# Tuning an antibody Fv against Nematocida TSR2

The target is the pre-rRNA-processing protein TSR2 from Nematocida: MLGVDASSKLFFTAIMGWEPITDMIEEGLAPEEIDVISASISDTLSEFGRINKTDSIVLDLEDFLHSVFEEYGVSVSDELLSELVELVMKIHNTKNKNRE

The starting Fv, numbered sequentially along each chain, is: VH: EVKLVESGGGLVQPGGSLTLSCATSGFTFSSYGMYWVRQTPEKRLEWVAYIYRKSSRTYYSDAVKGRFTISRDNAKNTLFLQMSRLKSEDTAVYYCARYLHFYIDYWGQGTSVTVSS VL: DVVMTQTPLSLPVSLGDQASISCRSSQSLLPFSSFFQPHWYLQKPGQSPKLLIYKVSNRASGVPDRFSGSGSGTDFTLKISRVEAEDLGVYFCSQIGLRQRVTFGGGTKLEIK

A model of the two together, with the target as the first chain:
């Protein structure tokens, strides 16, 4: 089993609580894939301190999540995607609250 | 058995147009994104275009943007590549390829396009 | 702007030799590069490419266990423990990234000395 850090587990939990995820799982998204997605978010964001809504990494996160989820047949509104992105940012920024 | 069969290649003059087709069978075509990939005479593989399973999203390599159009007909299980303003650099064997979760799992046999005066 | 660099470009071997092919990507500079793992394809003479290894180390169906993939970060390796005649051809590494962009390595021709 890979060493799963606390941030990756929190990102996994955020994805599992995100409204469209149940439909995507029904369309074939495996929990193992969600683990990999969560670990990649954690690994990438670990290179950043506090992230602001206007930072370019936020656009890359939006594109990443859109890319990995679009294949599962569920139309995801921009609002729903933004909700997940904001929760991911909140998790990350809480870990990094002592850095501006 | 997954089958991908390209057709429509041939000899064409620079500035000309050509439409490639890929007939598919052995899988639920409408559930998969699809690629066109080409192999140059130097044997390099180059991505050409991608189309989402529902036609709503397409992506193109910089080399073909504005000149090529990828499309699909899910009712006929067929992928298309419309090529226009062809250049000598477009000479290649063109493959239709099936996308599966960030890799290509099946390739067709290819159709040859030669752009020459 | 992802570049996949394969070495060597030509790999002459005797049957029964071990062979090793290297692929290096520029992806360490891109966000989420740890998610977008490379794959290996074999193109035998006169044939189209076929999937050999996906996601670094997973053998595609029907691929013998003498093929193995490994690597992490930007450095990836394909090994063949005992080369057979059916293994001859051109090997490509590849990766699909954001916005469905695909990059291929330049290929490594495995051929008889």

None of these binders has been made or assayed, so all structures and outcomes are predictions.

## CDR-L1 and the heavy-chain loops

The first design makes the light-chain change F32N in CDR-L1. The phenylalanine lies against target I41, T44, D60, L61 and F64, with a backbone hydrogen bond to T44. Predicted binding is greatly reduced, and the starting design remains the incumbent. The variant cannot be placed reliably on the target, probably because a small polar amide is a poor substitute for a ring on this largely hydrophobic patch.

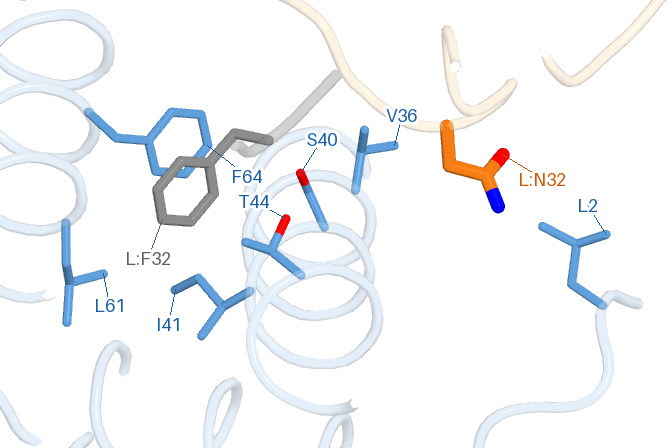
Light-chain F32N overlaid on the earlier pose, with the old side chain gray, the new one orange and target residues, including I41, L61 and F64, blue. Here and below, any dashes link polar atoms that lie close in one sampled model; some don't hold up in repeat predictions, and the text doesn't count them.

Next is heavy-chain L100V in CDR-H3, where the leucine has no consistent contact with the target. The change is expected to enhance affinity, and this design becomes the incumbent. Valine makes no lasting contact either, so the contacts do not explain the gain. A shorter, beta-branched side chain might help shape the loop.

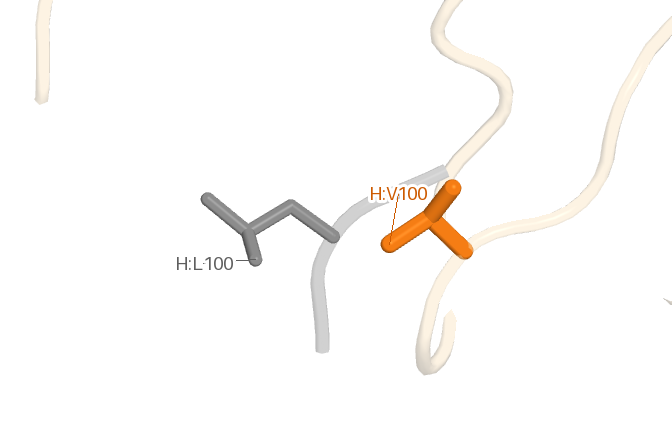
Heavy-chain L100V, with no target residue near enough to draw.

Heavy-chain Y50W in CDR-H2 replaces a tyrosine that hydrogen-bonds to target E70. The calculation strongly disfavors it. Tryptophan finds no steady partner on the target, and light-chain S34 loses its hydrogen bond to target D43. The bulkier indole may fit poorly here and disturb the neighboring loops.

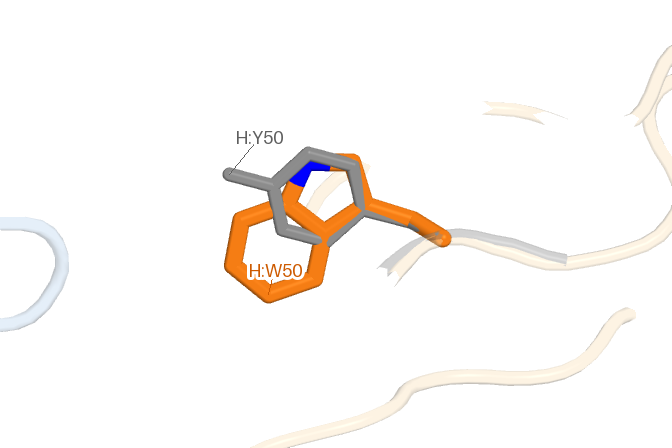
Heavy-chain Y50W, with the old binder overlaid on the new pose and no target residue within drawing range.

In the same loop, heavy-chain R53Q changes an arginine that only grazes target E70, G73 and V74. This design is predicted to bind far worse, and no convincing bound arrangement emerges. Such light contacts hardly account for the loss, but the positive charge may matter beside the acidic target residues E70 and E71.

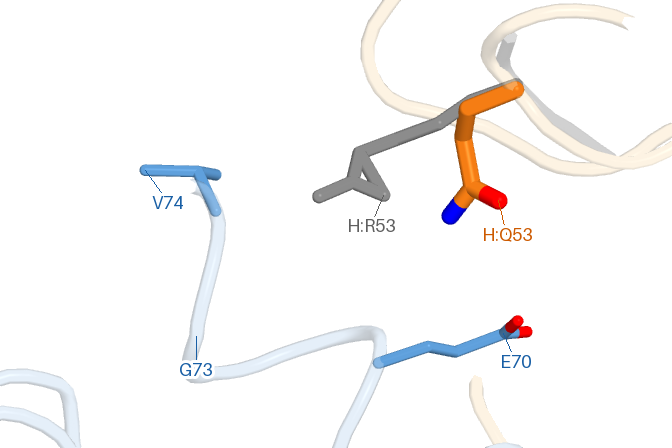
Heavy-chain R53Q overlaid on the earlier pose, beside target E70, G73 and V74.

Heavy-chain Y52F removes the hydroxyl from a CDR-H2 ring that rests on target H66 and E70. It underperforms the incumbent in silico. Phenylalanine keeps the E70 contact but loses H66, while heavy-chain R53 gains packing and a hydrogen bond to the backbone at target E71. The hydroxyl may help seat the ring against the polar histidine.

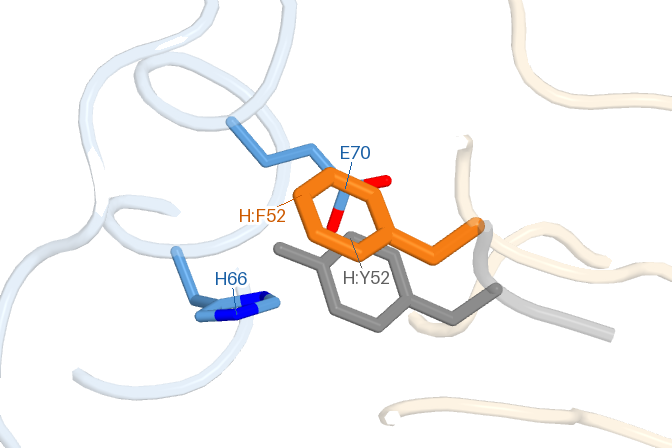
Heavy-chain Y52F with target H66 and E70.

Back in CDR-H3, heavy-chain F102G deletes a side chain that covers target S67 and V68. The change is expected to reduce affinity. Glycine merely brushes target E71, and the bond between light-chain S34 and target D43 disappears. The likely cost is lost packing against the target helix, so the L100V design stays the incumbent.

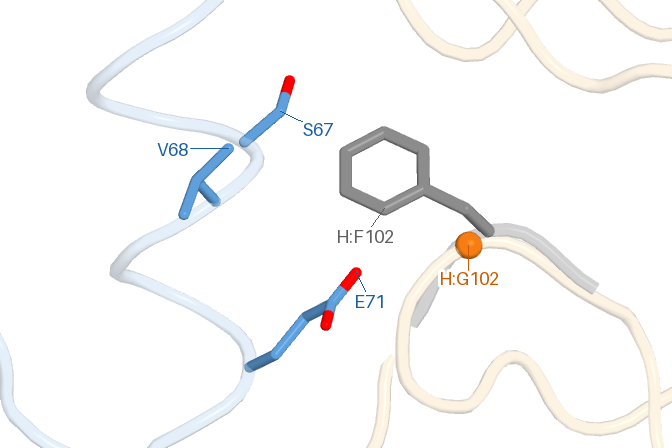
Heavy-chain F102G with target S67, V68 and E71.

## The light-chain loops along the target helices

Light-chain F32S puts serine in place of the ring nestled among target I41, T44, D60, L61 and F64. Predicted binding is sharply reduced, and the model gives no dependable placement for the Fv. Serine is presumably too short and polar to cover the nonpolar surface between these target helices.

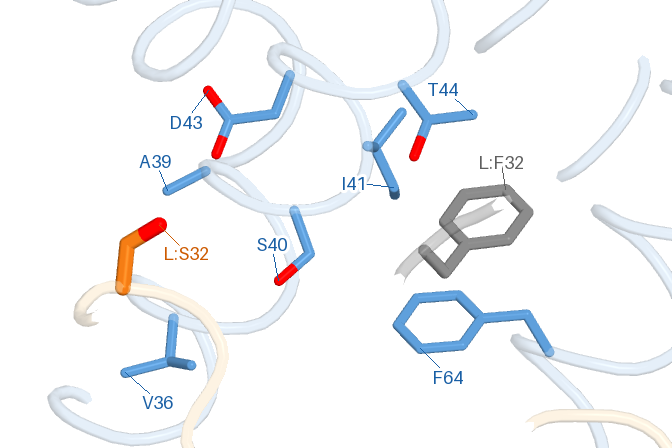
Light-chain F32S overlaid on the earlier pose, near target I41, T44 and F64.

With light-chain F32G, the same ring, which spans target I41, L61 and F64, gives way to glycine. This design is heavily disfavored by the calculation and has no well-defined binding mode. Glycine could in principle keep the backbone hydrogen bond to target T44, which suggests that the side chain supplies much of this position's value.

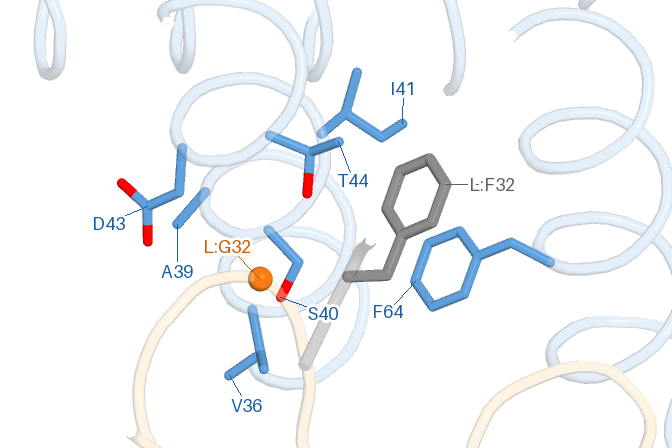
Light-chain F32G overlaid on the earlier pose, near target S40, I41, T44 and F64.

In CDR-L3, light-chain Q100K replaces a glutamine that hydrogen-bonds to target S67. The design is predicted to bind better and becomes the incumbent, retaining heavy-chain L100V. Lysine keeps the S67 bond and adds a salt bridge to target E70, while heavy-chain R57 gains one to target E62. Light-chain R99 trades its salt bridge with target D63 for a backbone hydrogen bond, and light-chain S34 lets go of target D43. A better charge match with this acidic helix plausibly outweighs those losses.

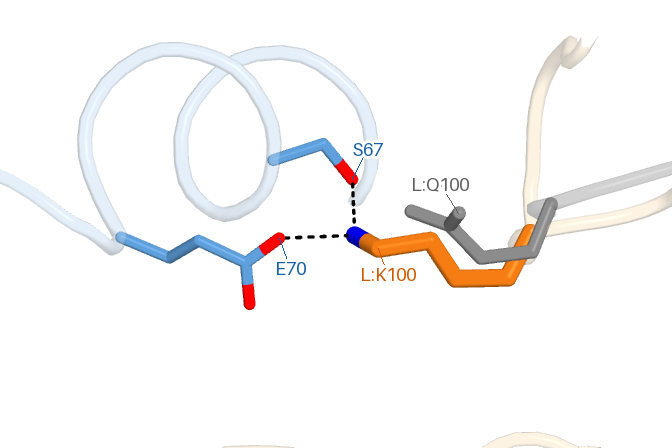
Light-chain Q100K with target S67 and E70.

Light-chain K100D then reverses the charge of the lysine that reaches target S67 and E70. It underperforms badly in silico, so lysine stays. Aspartate scarcely reaches S67, heavy-chain Y50 loses its bond to target E70, and heavy-chain R57 loses salt bridges to target E62 and D78. Gains elsewhere, including a hydrogen bond from heavy-chain Y99 to target E71, do not compensate. Repulsion between the new carboxylate and target E70 is a likely cause.

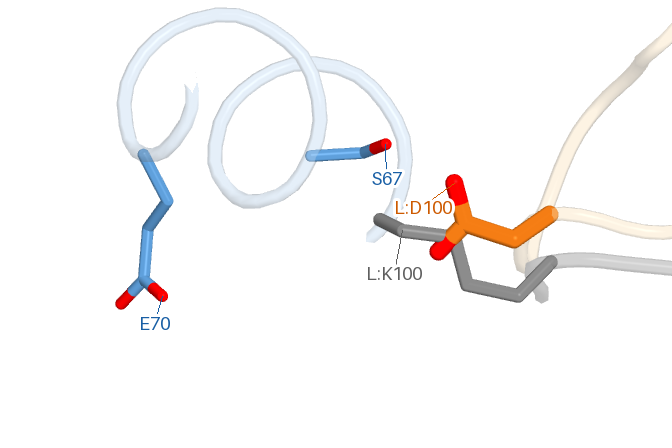
Light-chain K100D with target S67 and E70.

Light-chain F36I changes a CDR-L1 phenylalanine that leans on target F64. Predicted binding is reduced. Isoleucine has no persistent target contact, and light-chain P31 comes away from target D60, although heavy-chain R53 gains a hydrogen bond to the backbone of target V74. Hydrophobicity alone seems insufficient without the ring's reach.

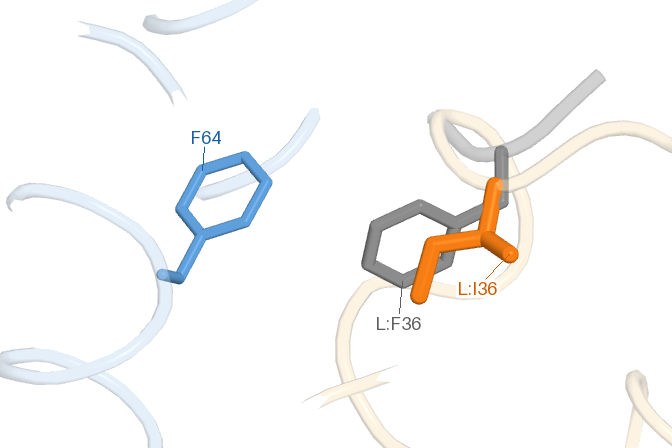
Light-chain F36I with target F64.

Light-chain F32Y adds a hydroxyl to the ring that, in the incumbent, touches target S40, I41, T44, D60, L61 and F64. The change is expected to reduce affinity greatly, and it leaves the bound orientation uncertain. The site may have neither room nor a hydrogen-bonding partner for a polar group at the ring's tip.

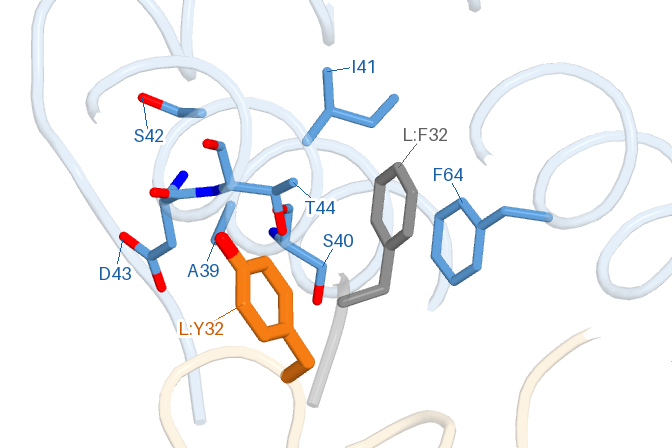
Light-chain F32Y overlaid on the earlier pose, near target S40, I41, T44 and F64.

## The surfaces around target E70 and F64

Heavy-chain Y50F removes the hydroxyl that bonds to target E70. The calculation favors this design, and the change joins heavy-chain L100V and light-chain Q100K in the incumbent. Phenylalanine itself makes no sustained target contact. Instead, heavy-chain R53 settles against E70 and forms a salt bridge, while light-chain K100 gives up its bonds to target S67 and E70. Removing the hydroxyl may free E70 for the arginine, and unlike tryptophan, phenylalanine adds no bulk.

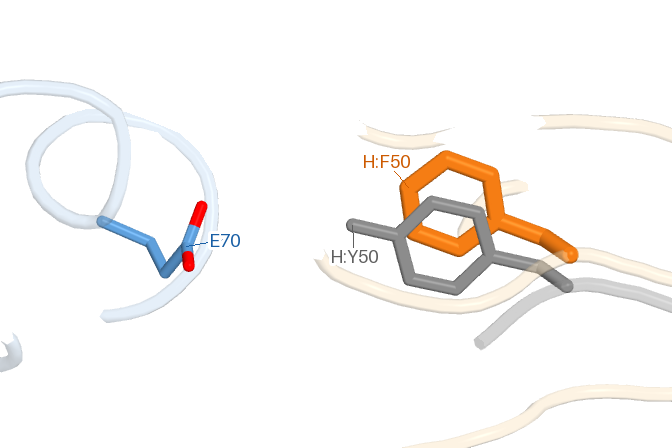
Heavy-chain Y50F with target E70.

Light-chain F32R substitutes arginine for the ring lodged against target I41, T44, D60, L61 and F64. It is predicted to bind much worse, with no trustworthy pose. Although the target has acidic residues nearby, burying a charge in this nonpolar spot is probably too costly.

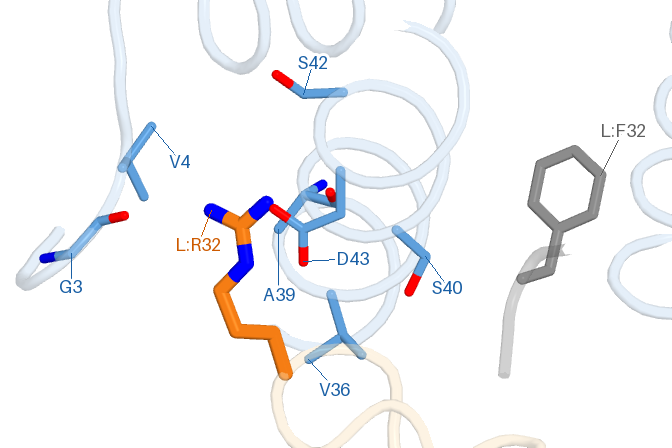
Light-chain F32R overlaid on the earlier pose, near target V36, S40 and D43.

Heavy-chain F102L exchanges the ring lying over target S67 and V68 for an aliphatic side chain. The design underperforms by a wide margin in silico. Leucine only skims S67 and loses V68, though light-chain K100 regains its bond to target S67. Together with the glycine result, this suggests that the helix surface suits a broad, flat ring.

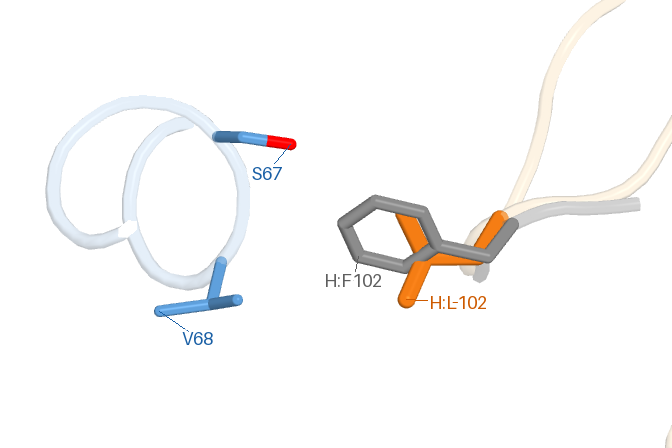
Heavy-chain F102L with target S67 and V68.

Light-chain F32L makes the same exchange at the ring contacting target I41, T44, D60, L61 and F64. Predicted binding is greatly reduced. Leucine touches target S40, T44 and F64 but misses I41, D60 and L61, and the backbone hydrogen bond is gone. Light-chain P31 also leaves target I57, and heavy-chain R53 loses its packing and hydrogen bond at target E70. Leucine appears hydrophobic enough to preserve a pose but fills the site only partly.

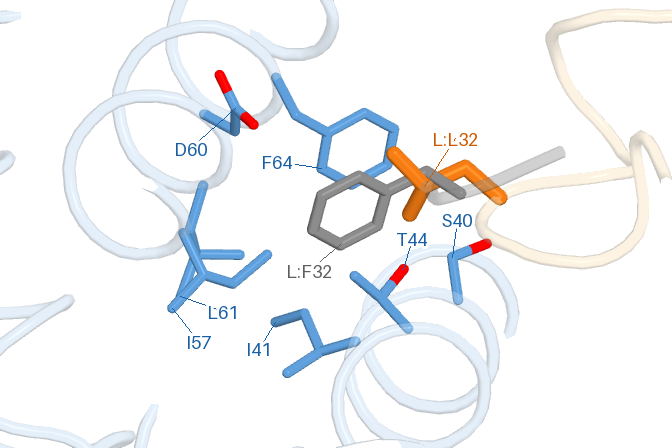
Light-chain F32L with target S40, I41, T44, L61 and F64.

Heavy-chain R57L in CDR-H2 replaces an arginine that forms a salt bridge with target E62 and lies along target H66. The change is strongly disfavored by the calculation. The Fv shifts, bringing leucine against target E70. Heavy-chain Y52 loses target H66 and picks up E71, while heavy-chain R53 loses contacts at target E70 and pairs with target E27. The arginine at heavy-chain position 57 likely helps hold the loop in register along the helix.

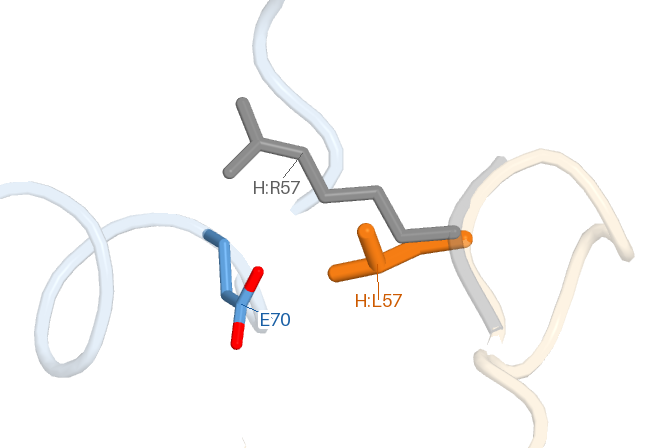
Heavy-chain R57L beside target E70, with the old binder overlaid on the new pose.

## The interface as a whole

The best design combines heavy-chain L100V and Y50F with light-chain Q100K. It is predicted to bind far better than the starting Fv, and its interface is modelled with confidence.

Its sequence is: VH: EVKLVESGGGLVQPGGSLTLSCATSGFTFSSYGMYWVRQTPEKRLEWVAFIYRKSSRTYYSDAVKGRFTISRDNAKNTLFLQMSRLKSEDTAVYYCARYVHFYIDYWGQGTSVTVSS VL: DVVMTQTPLSLPVSLGDQASISCRSSQSLLPFSSFFQPHWYLQKPGQSPKLLIYKVSNRASGVPDRFSGSGSGTDFTLKISRVEAEDLGVYFCSQIGLRKRVTFGGGTKLEIK

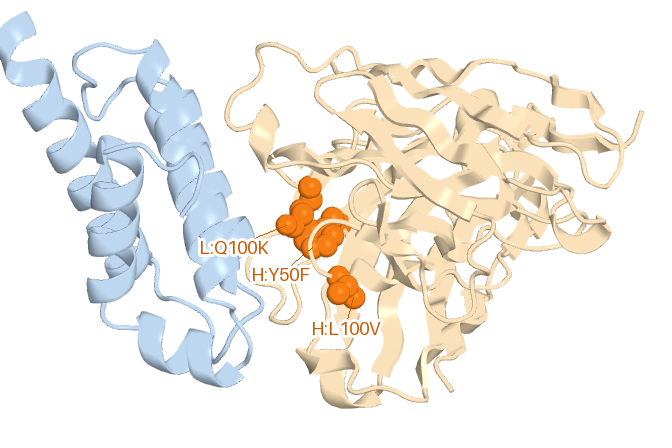
The final complex, with the target pale blue, the binder pale orange and the side chains that differ from the start as orange spheres.

The predictions favor aromatic packing on the target's hydrophobic face. Light-chain position 32 prefers phenylalanine against target I41, L61 and F64 over every smaller, polar, charged or aliphatic replacement tried, and even over tyrosine. Phenylalanine is also preferred at light-chain 36, on target F64, and at heavy-chain 102, on target S67 and V68. Light-chain P31, F35 and L98 add to this surface but were not varied.

Along the target's acidic stretch, the predictions favor long, positive side chains: heavy-chain R57 at target E62, heavy-chain R53 at target E70, and lysine at light-chain 100, although its direct bonds are absent from the final model. They also prefer tyrosine at heavy-chain 52, with phenylalanine at heavy-chain 50 and valine at heavy-chain 100 apparently acting indirectly. To preserve predicted affinity, avoid trimming the contact rings, enlarging heavy-chain 50, neutralizing either of those arginines or placing a negative charge near target E70.